# Refining a helical minibinder against a YlbF family regulator

The target is a YlbF family regulator from a Syntrophomonadaceae bacterium, possibly a single domain of it.

Target sequence: MSVFQKAKELALEIKQSQEYQEVRRTGQDVQNNEEARQIVEDIQNAQAQIEFFQNSGMPPSEEQIEEFNNIRLKMQGNSLIQAYLKAQDDYSQLMQQINQSISDEVNN

Starting binder: SSEDFEIFMRTWDRGKRTGATAEEIGEEFLEAVRARRGEDLDEEEEEEVYRQGRSKAAMLFLARFLQ

Predicted starting complex, target first:
Amino acid sequence: MSVFQKAKELALEIKQSQEYQEVRRTGQDVQNNEEARQIVEDIQNAQAQIEFFQNSGMPPSEEQIEEFNNIRLKMQGNSLIQAYLKAQDDYSQLMQQINQSISDEVNN
Amino acid sequence: SSEDFEIFMRTWDRGKRTGATAEEIGEEFLEAVRARRGEDLDEEEEEEVYRQGRSKAAMLFLARFLQ
Repeated sequence: MSVFQKAKELALEIKQSQEYQEVRRTGQDVQNNEEARQIVEDIQNAQAQIEFFQNSGMPPSEEQIEEFNNIRLKMQGNSLIQAYLKAQDDYSQLMQQINQSISDEVNN
Repeated sequence: SSEDFEIFMRTWDRGKRTGATAEEIGEEFLEAVRARRGEDLDEEEEEEVYRQGRSKAAMLFLARFLQ
């Protein structure tokens, strides 16, 4: 059995984890809620503006920075989005633990 | 401020390429802000800077994950 086949088996186990499933569930809850979807749309527009500023080399105006922060505050006040961010954080911690375990075994 | 925002932009760009978490980006952002401003931040100011960096990173991760 190749290392690629073992990696696929690991990925299948990761997809069975509570952490992975909660990311999927909470993401679906955000998408199914009109208020949360609007905040996500605002966030996506803000991300596009950041990419424009990075690519152009032009600094954003104070008004643009203020709008970015207002959207951030809307995100912080939405319970569905906060549940999604918590689930993402838990999944990231799981992945960190898995990577640490692999690293420990390889370097033992 | 505009300077802090530019510091965040660089921290975000680096963190997304290296697979950093929002927490790691928040920590790196705090370090960069302290380096720019010196050591005069008290504990409450440091926590607020960390939270802003972490929150901004989480916001941008959300946009990427739902695309």

Every structure and binding outcome here is a prediction, with no experimental measurement behind it.

The 67-residue binder docks mainly through helix 3, where Met59, Leu60, Leu62 and Ala63 meet a largely nonpolar target surface including Ile43, Phe68, Met75 and Tyr84. From binder helix 1, Phe5 rests against target Ile50, Pro60, Ile65 and Phe68. Each step modifies the incumbent, the best design so far. Substitutions always refer to the binder.

## 1. Ala63Leu and Arg64Glu

With Ala63Leu and Arg64Glu, the binder is predicted to grip the target far worse. Ala63 nestles against target Ile43, Gln44 and Gln47, while Arg64 only grazes Gln47. The variant has no reliable docking. Leucine may crowd the site, but the charge reversal could also contribute.

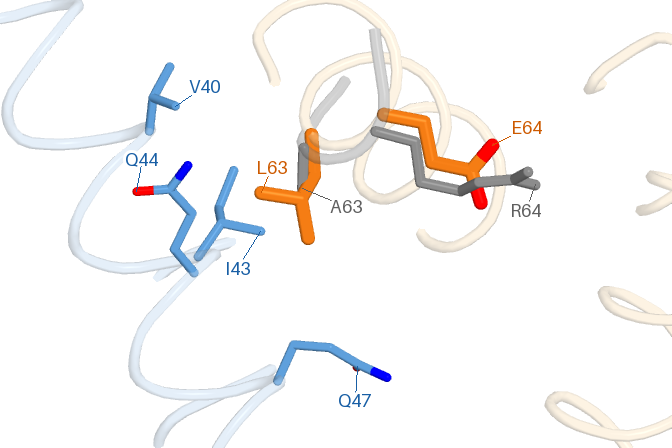
Ala63Leu and Arg64Glu near target Ile43, Gln44 and Gln47, with old side chains gray, new ones orange and target residues blue. Here and below, any dashes link polar atoms that lie close in one sampled model; some don't hold up in repeat predictions, and the text doesn't count them.

## 2. Glu23Met

If edited by Glu23Met, the binder is expected to bind about as strongly. Methionine removes a negative charge near target Asp89 but scarcely reaches that residue, suggesting the repulsion costs little. The incumbent stays.

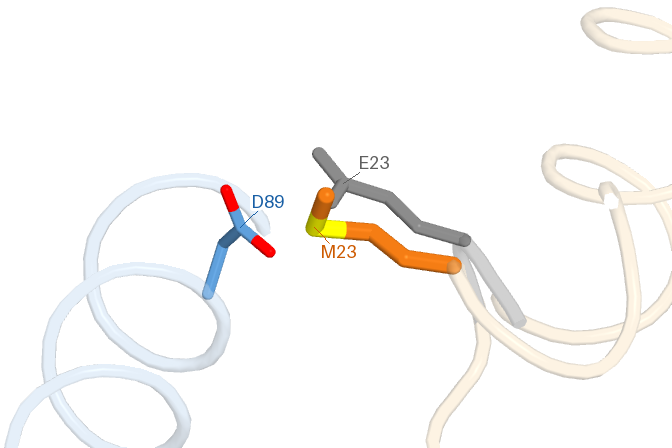
Glu23Met beside target Asp89.

## 3. Leu60His

Against the target, the Leu60His variant is predicted to perform worse than the incumbent. Leu60 lies against target Gln47, Ile50 and Phe68, and histidine leaves the placement uncertain. A polar, rigid ring probably suits this greasy patch poorly.

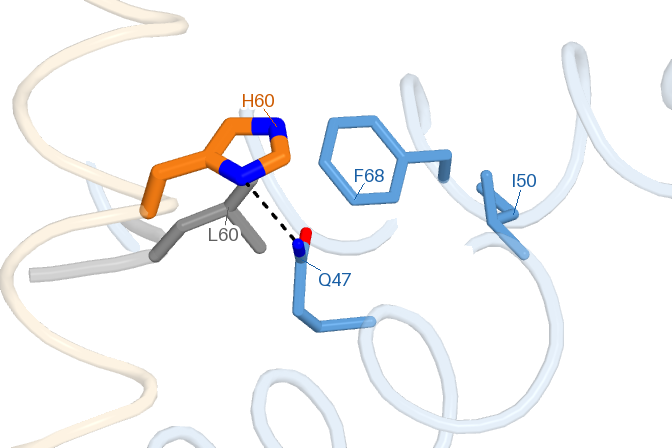
Leu60His with target Gln47, Ile50 and Phe68.

## 4. Met59Gln, Ala63Gly and Phe65Tyr

The computed binding call for Met59Gln, Ala63Gly and Phe65Tyr is a large loss. No dependable pose emerges. Glutamine would put an amide where Met59 contacts target Ile43, Phe68, Ile71, Arg72 and Met75. Glycine removes Ala63's methyl group and tends to weaken helices, while tyrosine adds a hydroxyl near target Gln88. Their effects cannot be separated.

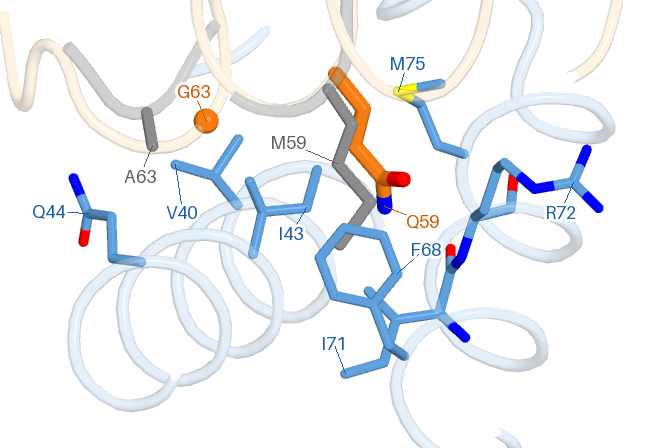
Met59Gln and Ala63Gly laid onto the earlier pose, near target Ile43, Gln44, Phe68 and Met75.

## 5. Phe5Leu, Met9Phe and Ser55Glu

With Phe5Leu, Met9Phe and Ser55Glu, the modelled grip is worse, and the docking becomes uncertain. The substitutions shrink Phe5 in its hydrophobic patch, stiffen the side chain at position 9 near target Gln54, and replace a serine hydrogen-bonded to target Gln76. Any of them could be responsible.

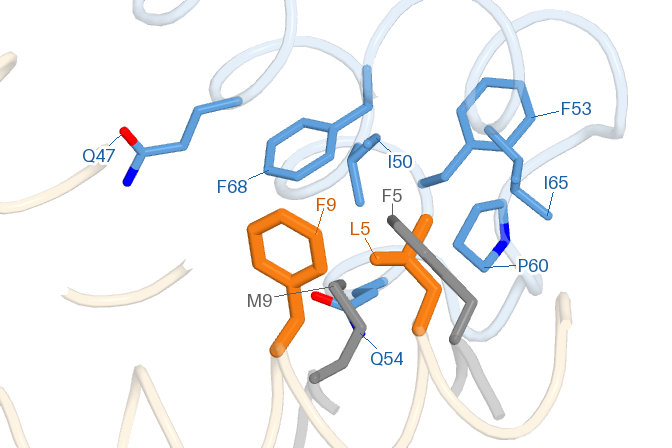
Phe5Leu and Met9Phe near target Ile50, Gln54, Pro60 and Phe68.

## 6. Trp12Tyr, Thr21Ser and Met59Val

Edited by Trp12Tyr, Thr21Ser and Met59Val, the binder is expected to bind far less strongly. It finds no convincing placement. Trp12 and Thr21 only brush the target, so suspicion falls on valine, which is short and branched and may underfill Met59's pocket.

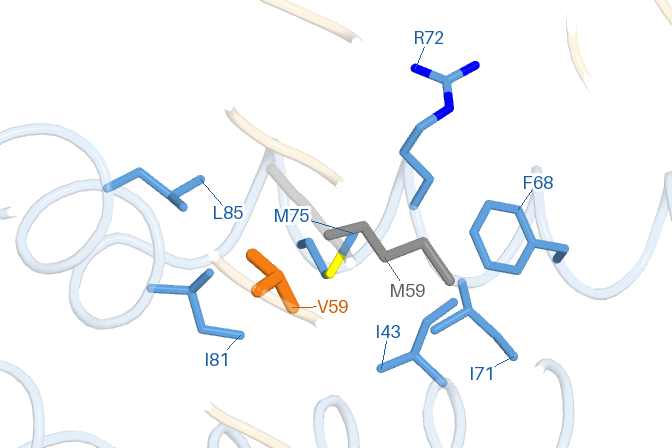
Met59Val among target Ile43, Phe68, Ile71, Arg72 and Met75.

## 7. Glu6Gln and Leu62Met

The Glu6Gln and Leu62Met variant is predicted to perform better than the incumbent. Leu62 leans on target Tyr84, whereas methionine also reaches Val40, Met75, Ile81 and Leu85, plausibly because its flexible chain threads between them. Binder Gln6 settles against target Pro60, although hydrogen bonds to target Gln54 and Gln76 disappear elsewhere. Both substitutions carry forward and share the credit.

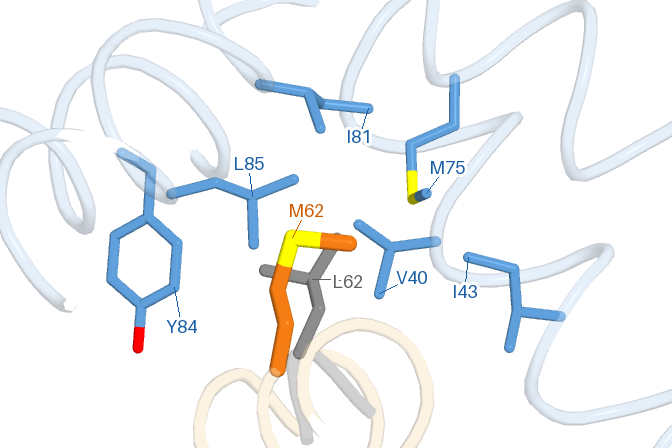
Leu62Met among target Val40, Met75, Ile81, Tyr84 and Leu85.

## 8. Phe5Gln

The predicted binding call for Phe5Gln is a loss. Glutamine gives up the ring's packing against target Ile50, Pro60, Ile65 and Phe68 and merely skims Gln54. The binder shifts, gaining hydrogen bonds to target Gln96 but losing salt bridges to Glu51 and Asp89. Phe5 appears to anchor the pose.

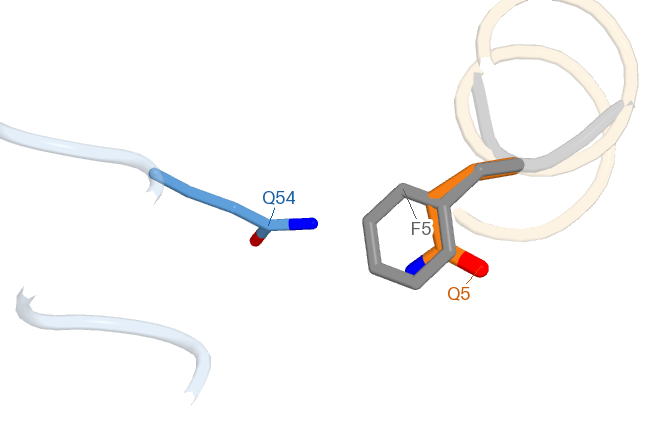
Phe5Gln near target Gln54, with the old binder laid onto the new pose.

## 9. Gln6Glu and Ala63Leu

With Gln6Glu and Ala63Leu, the binder is computed to grip worse. Position 6 loses its packing on target Pro60. Leu63 touches target Ile43, Gln44 and Gln47, but the backbone hydrogen bond Ala63 now makes to Gln44 is gone, and binder Leu66 leaves target Val30 and Gln31.

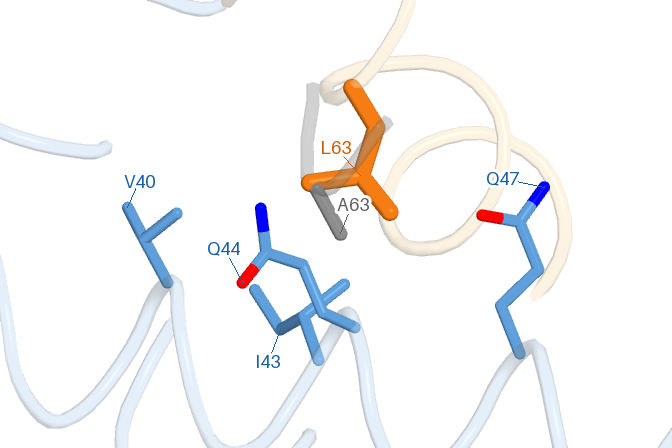
Ala63Leu near target Val40, Ile43, Gln44 and Gln47.

## 10. Ala63Leu

Edited by Ala63Leu alone, the binder is expected to bind less strongly, so leucine is a liability even with Gln6 retained. The backbone bond to target Gln44 again disappears, and binder Met62 and Leu66 lose target Val40 and Val30, respectively. Despite gains elsewhere, the added bulk seems to prop this end of helix 3 away.

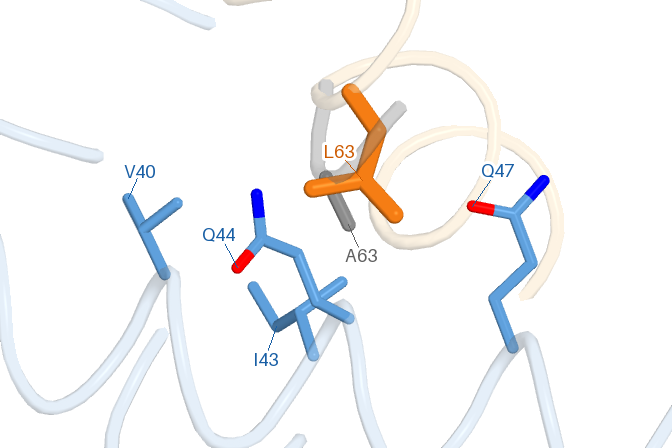
Ala63Leu on its own, beside target Ile43, Gln44 and Gln47.

## 11. Met9Trp

The Met9Trp variant is predicted to perform far better than the incumbent. Methionine rests on target Ile50, while tryptophan spans Ile50 and Gln47 and hydrogen-bonds to Gln54. The indole's broad face and NH donor probably suit this boundary between nonpolar and polar surface. Binder Lys56 and Met59 also regain contact with target Phe68 and Ile71, respectively. Trp9 carries forward.

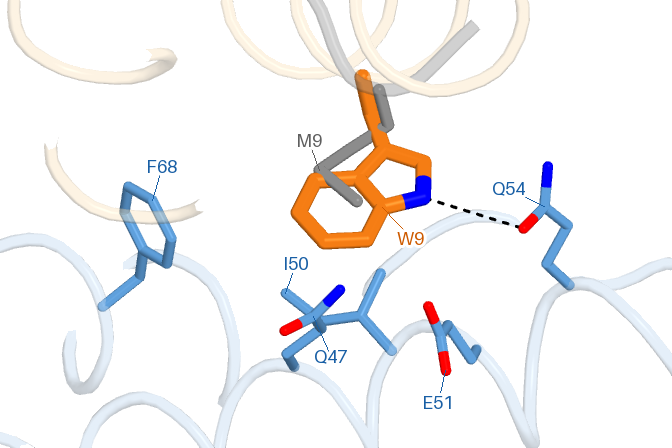
Met9Trp with target Gln47, Ile50 and Gln54.

## 12. Ser55Thr, Ala63Pro and Arg64Gly

The computed call for Ser55Thr, Ala63Pro and Arg64Gly is a large loss in binding. Thr55 and Gly64 make no lasting contact, where their predecessors made little. Pro63 packs against the target but lacks the backbone bond to its Gln44, and binder Met62 loses target Val40 and Met75. Proline and glycine together may distort helix 3.

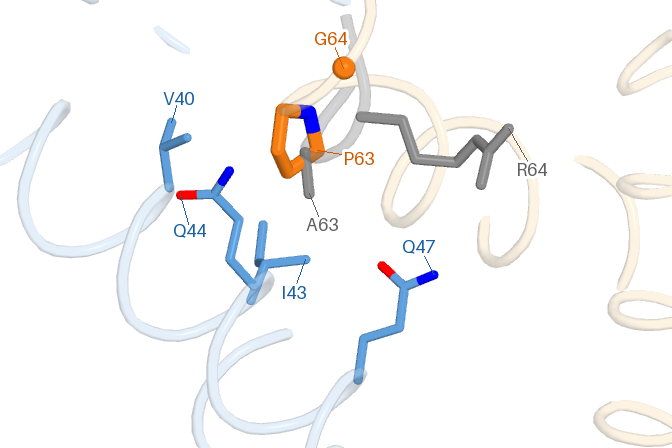
Ala63Pro and Arg64Gly near target Val40, Ile43, Gln44 and Gln47.

## 13. Ser55Ala, Ala58Leu and Leu60Lys

With Ser55Ala, Ala58Leu and Leu60Lys, the predicted grip is far worse, with no trustworthy pose. Ser55 and Ala58 make only glancing contacts. The likeliest cause, though not isolated, is placing a charge where Leu60 meets target Phe68.

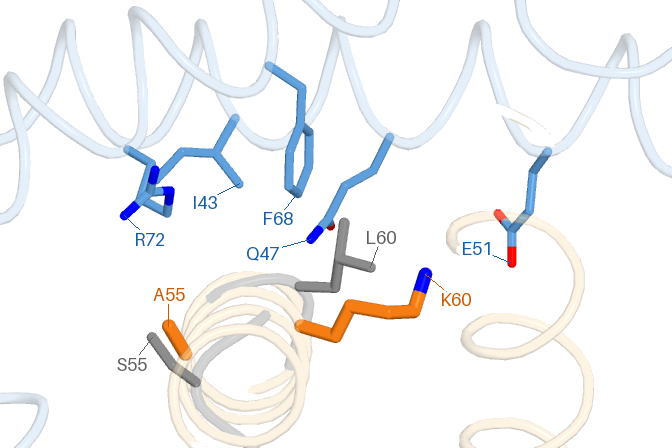
Leu60Lys and Ser55Ala near target Gln47, Phe68 and Arg72.

## 14. Asp13Gln, Ser55Glu and Lys56Ser

Edited by Asp13Gln, Ser55Glu and Lys56Ser, the binder is expected to bind more strongly. Glu55 forms a salt bridge with target Arg72 and a hydrogen bond to Gln76. Ser56 removes a positive charge beside Arg72 while still touching target Phe68, and Gln13 preserves aspartate's hydrogen bond to target Gln54.

Better charge matching plausibly outweighs a lost salt bridge between binder Arg54 and target Asp89. However, Ser55Glu also featured in the predicted loss of step 5, so the credit belongs to the set. All three carry forward.

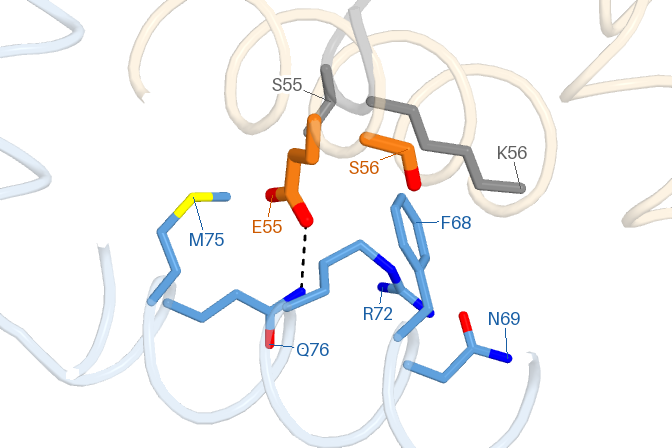
Lys56Ser and Ser55Glu with target Phe68, Arg72 and Gln76.

## 15. Gln52Arg and Arg64Asn

The Gln52Arg and Arg64Asn variant is predicted to perform on par with the incumbent, which stays. Arg52 lies against target Arg72 as glutamine does, and Asn64 adds a hydrogen bond to target Gln47. An exposed bond may gain little over bonding with water.

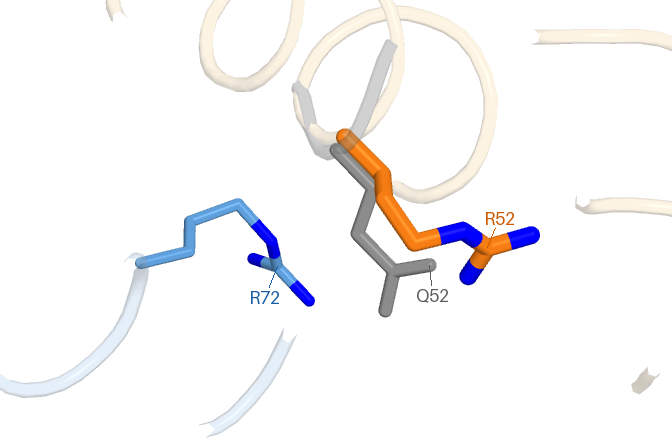
Gln52Arg beside target Arg72.

## 16. Leu60Ala

The predicted binding call for Leu60Ala is a large loss. A methyl group presumably cannot fill leucine's space against target Gln47 and Phe68, and no reliable docking remains. Together with histidine in step 3, this suggests the position needs both bulk and nonpolar character.

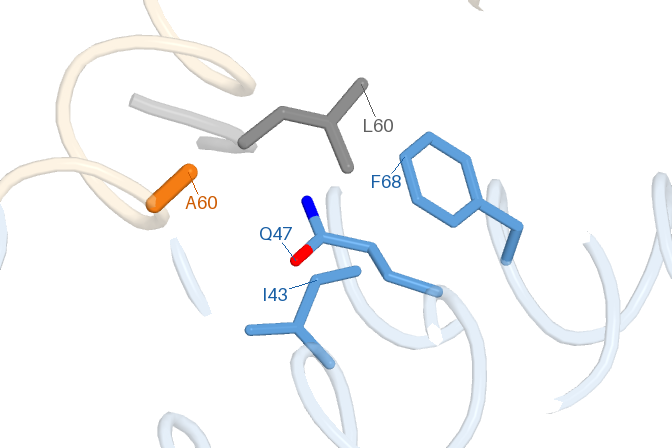
Leu60Ala near target Ile43, Gln47 and Phe68.

## 17. Phe5Tyr, Met59Leu and Phe65Met

With Phe5Tyr, Met59Leu and Phe65Met, the modelled grip is far worse. Tyr5 hydrogen-bonds to target Asn69 but abandons Ile50, Pro60 and Phe68. Leu59 keeps target Arg72 and Met75 while losing Ile43, Phe68 and Ile71. Met65's packing on target Gln88 apparently cannot offset these weakened anchors.

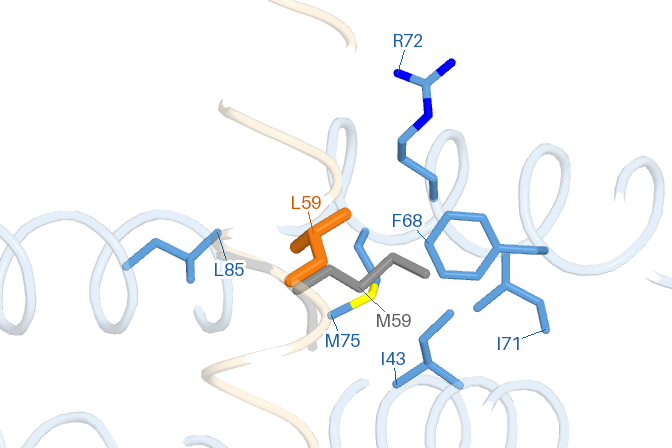
Met59Leu among target Ile43, Phe68, Ile71, Arg72 and Met75.

## The final design

The overall best comes from step 14 and is predicted to bind far better than the start, with a confidently modelled interface. It carries Glu6Gln, Met9Trp, Asp13Gln, Ser55Glu, Lys56Ser and Leu62Met.

Final binder: SSEDFQIFWRTWQRGKRTGATAEEIGEEFLEAVRARRGEDLDEEEEEEVYRQGRESAAMLFMARFLQ

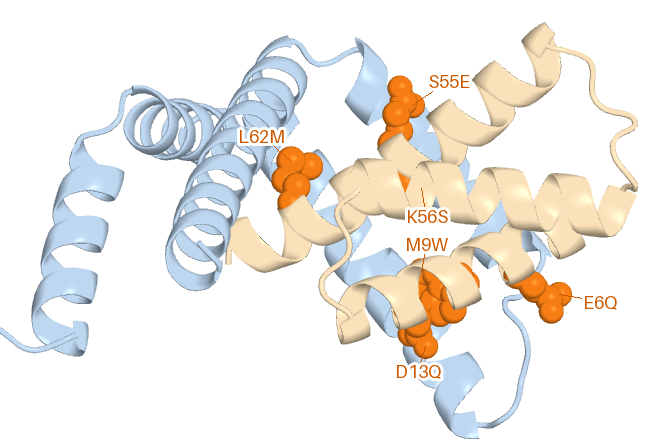
The final complex, with the target pale blue, the binder pale orange and side chains that differ from the start as orange spheres.

## What this target wants

The predictions favor a hydrophobic core around target Phe68, built from binder Phe5, Met59 and Leu60. Tryptophan at binder position 9, covering target Ile50 and bonding to Gln54, gives the clearest individual gain. Position 63 appears to suit a small, helix-friendly alanine.

With evidence only from combined substitutions, they also favor flexible methionines at binder positions 59 and 62, glutamines at 6 and 13, and an acidic 55 with a neutral 56 facing target Arg72.

They disfavor polar or smaller side chains at the core positions, bulk at 63, and probably proline or glycine near the end of helix 3. Extra peripheral hydrogen bonds are not predicted to repay lost core packing.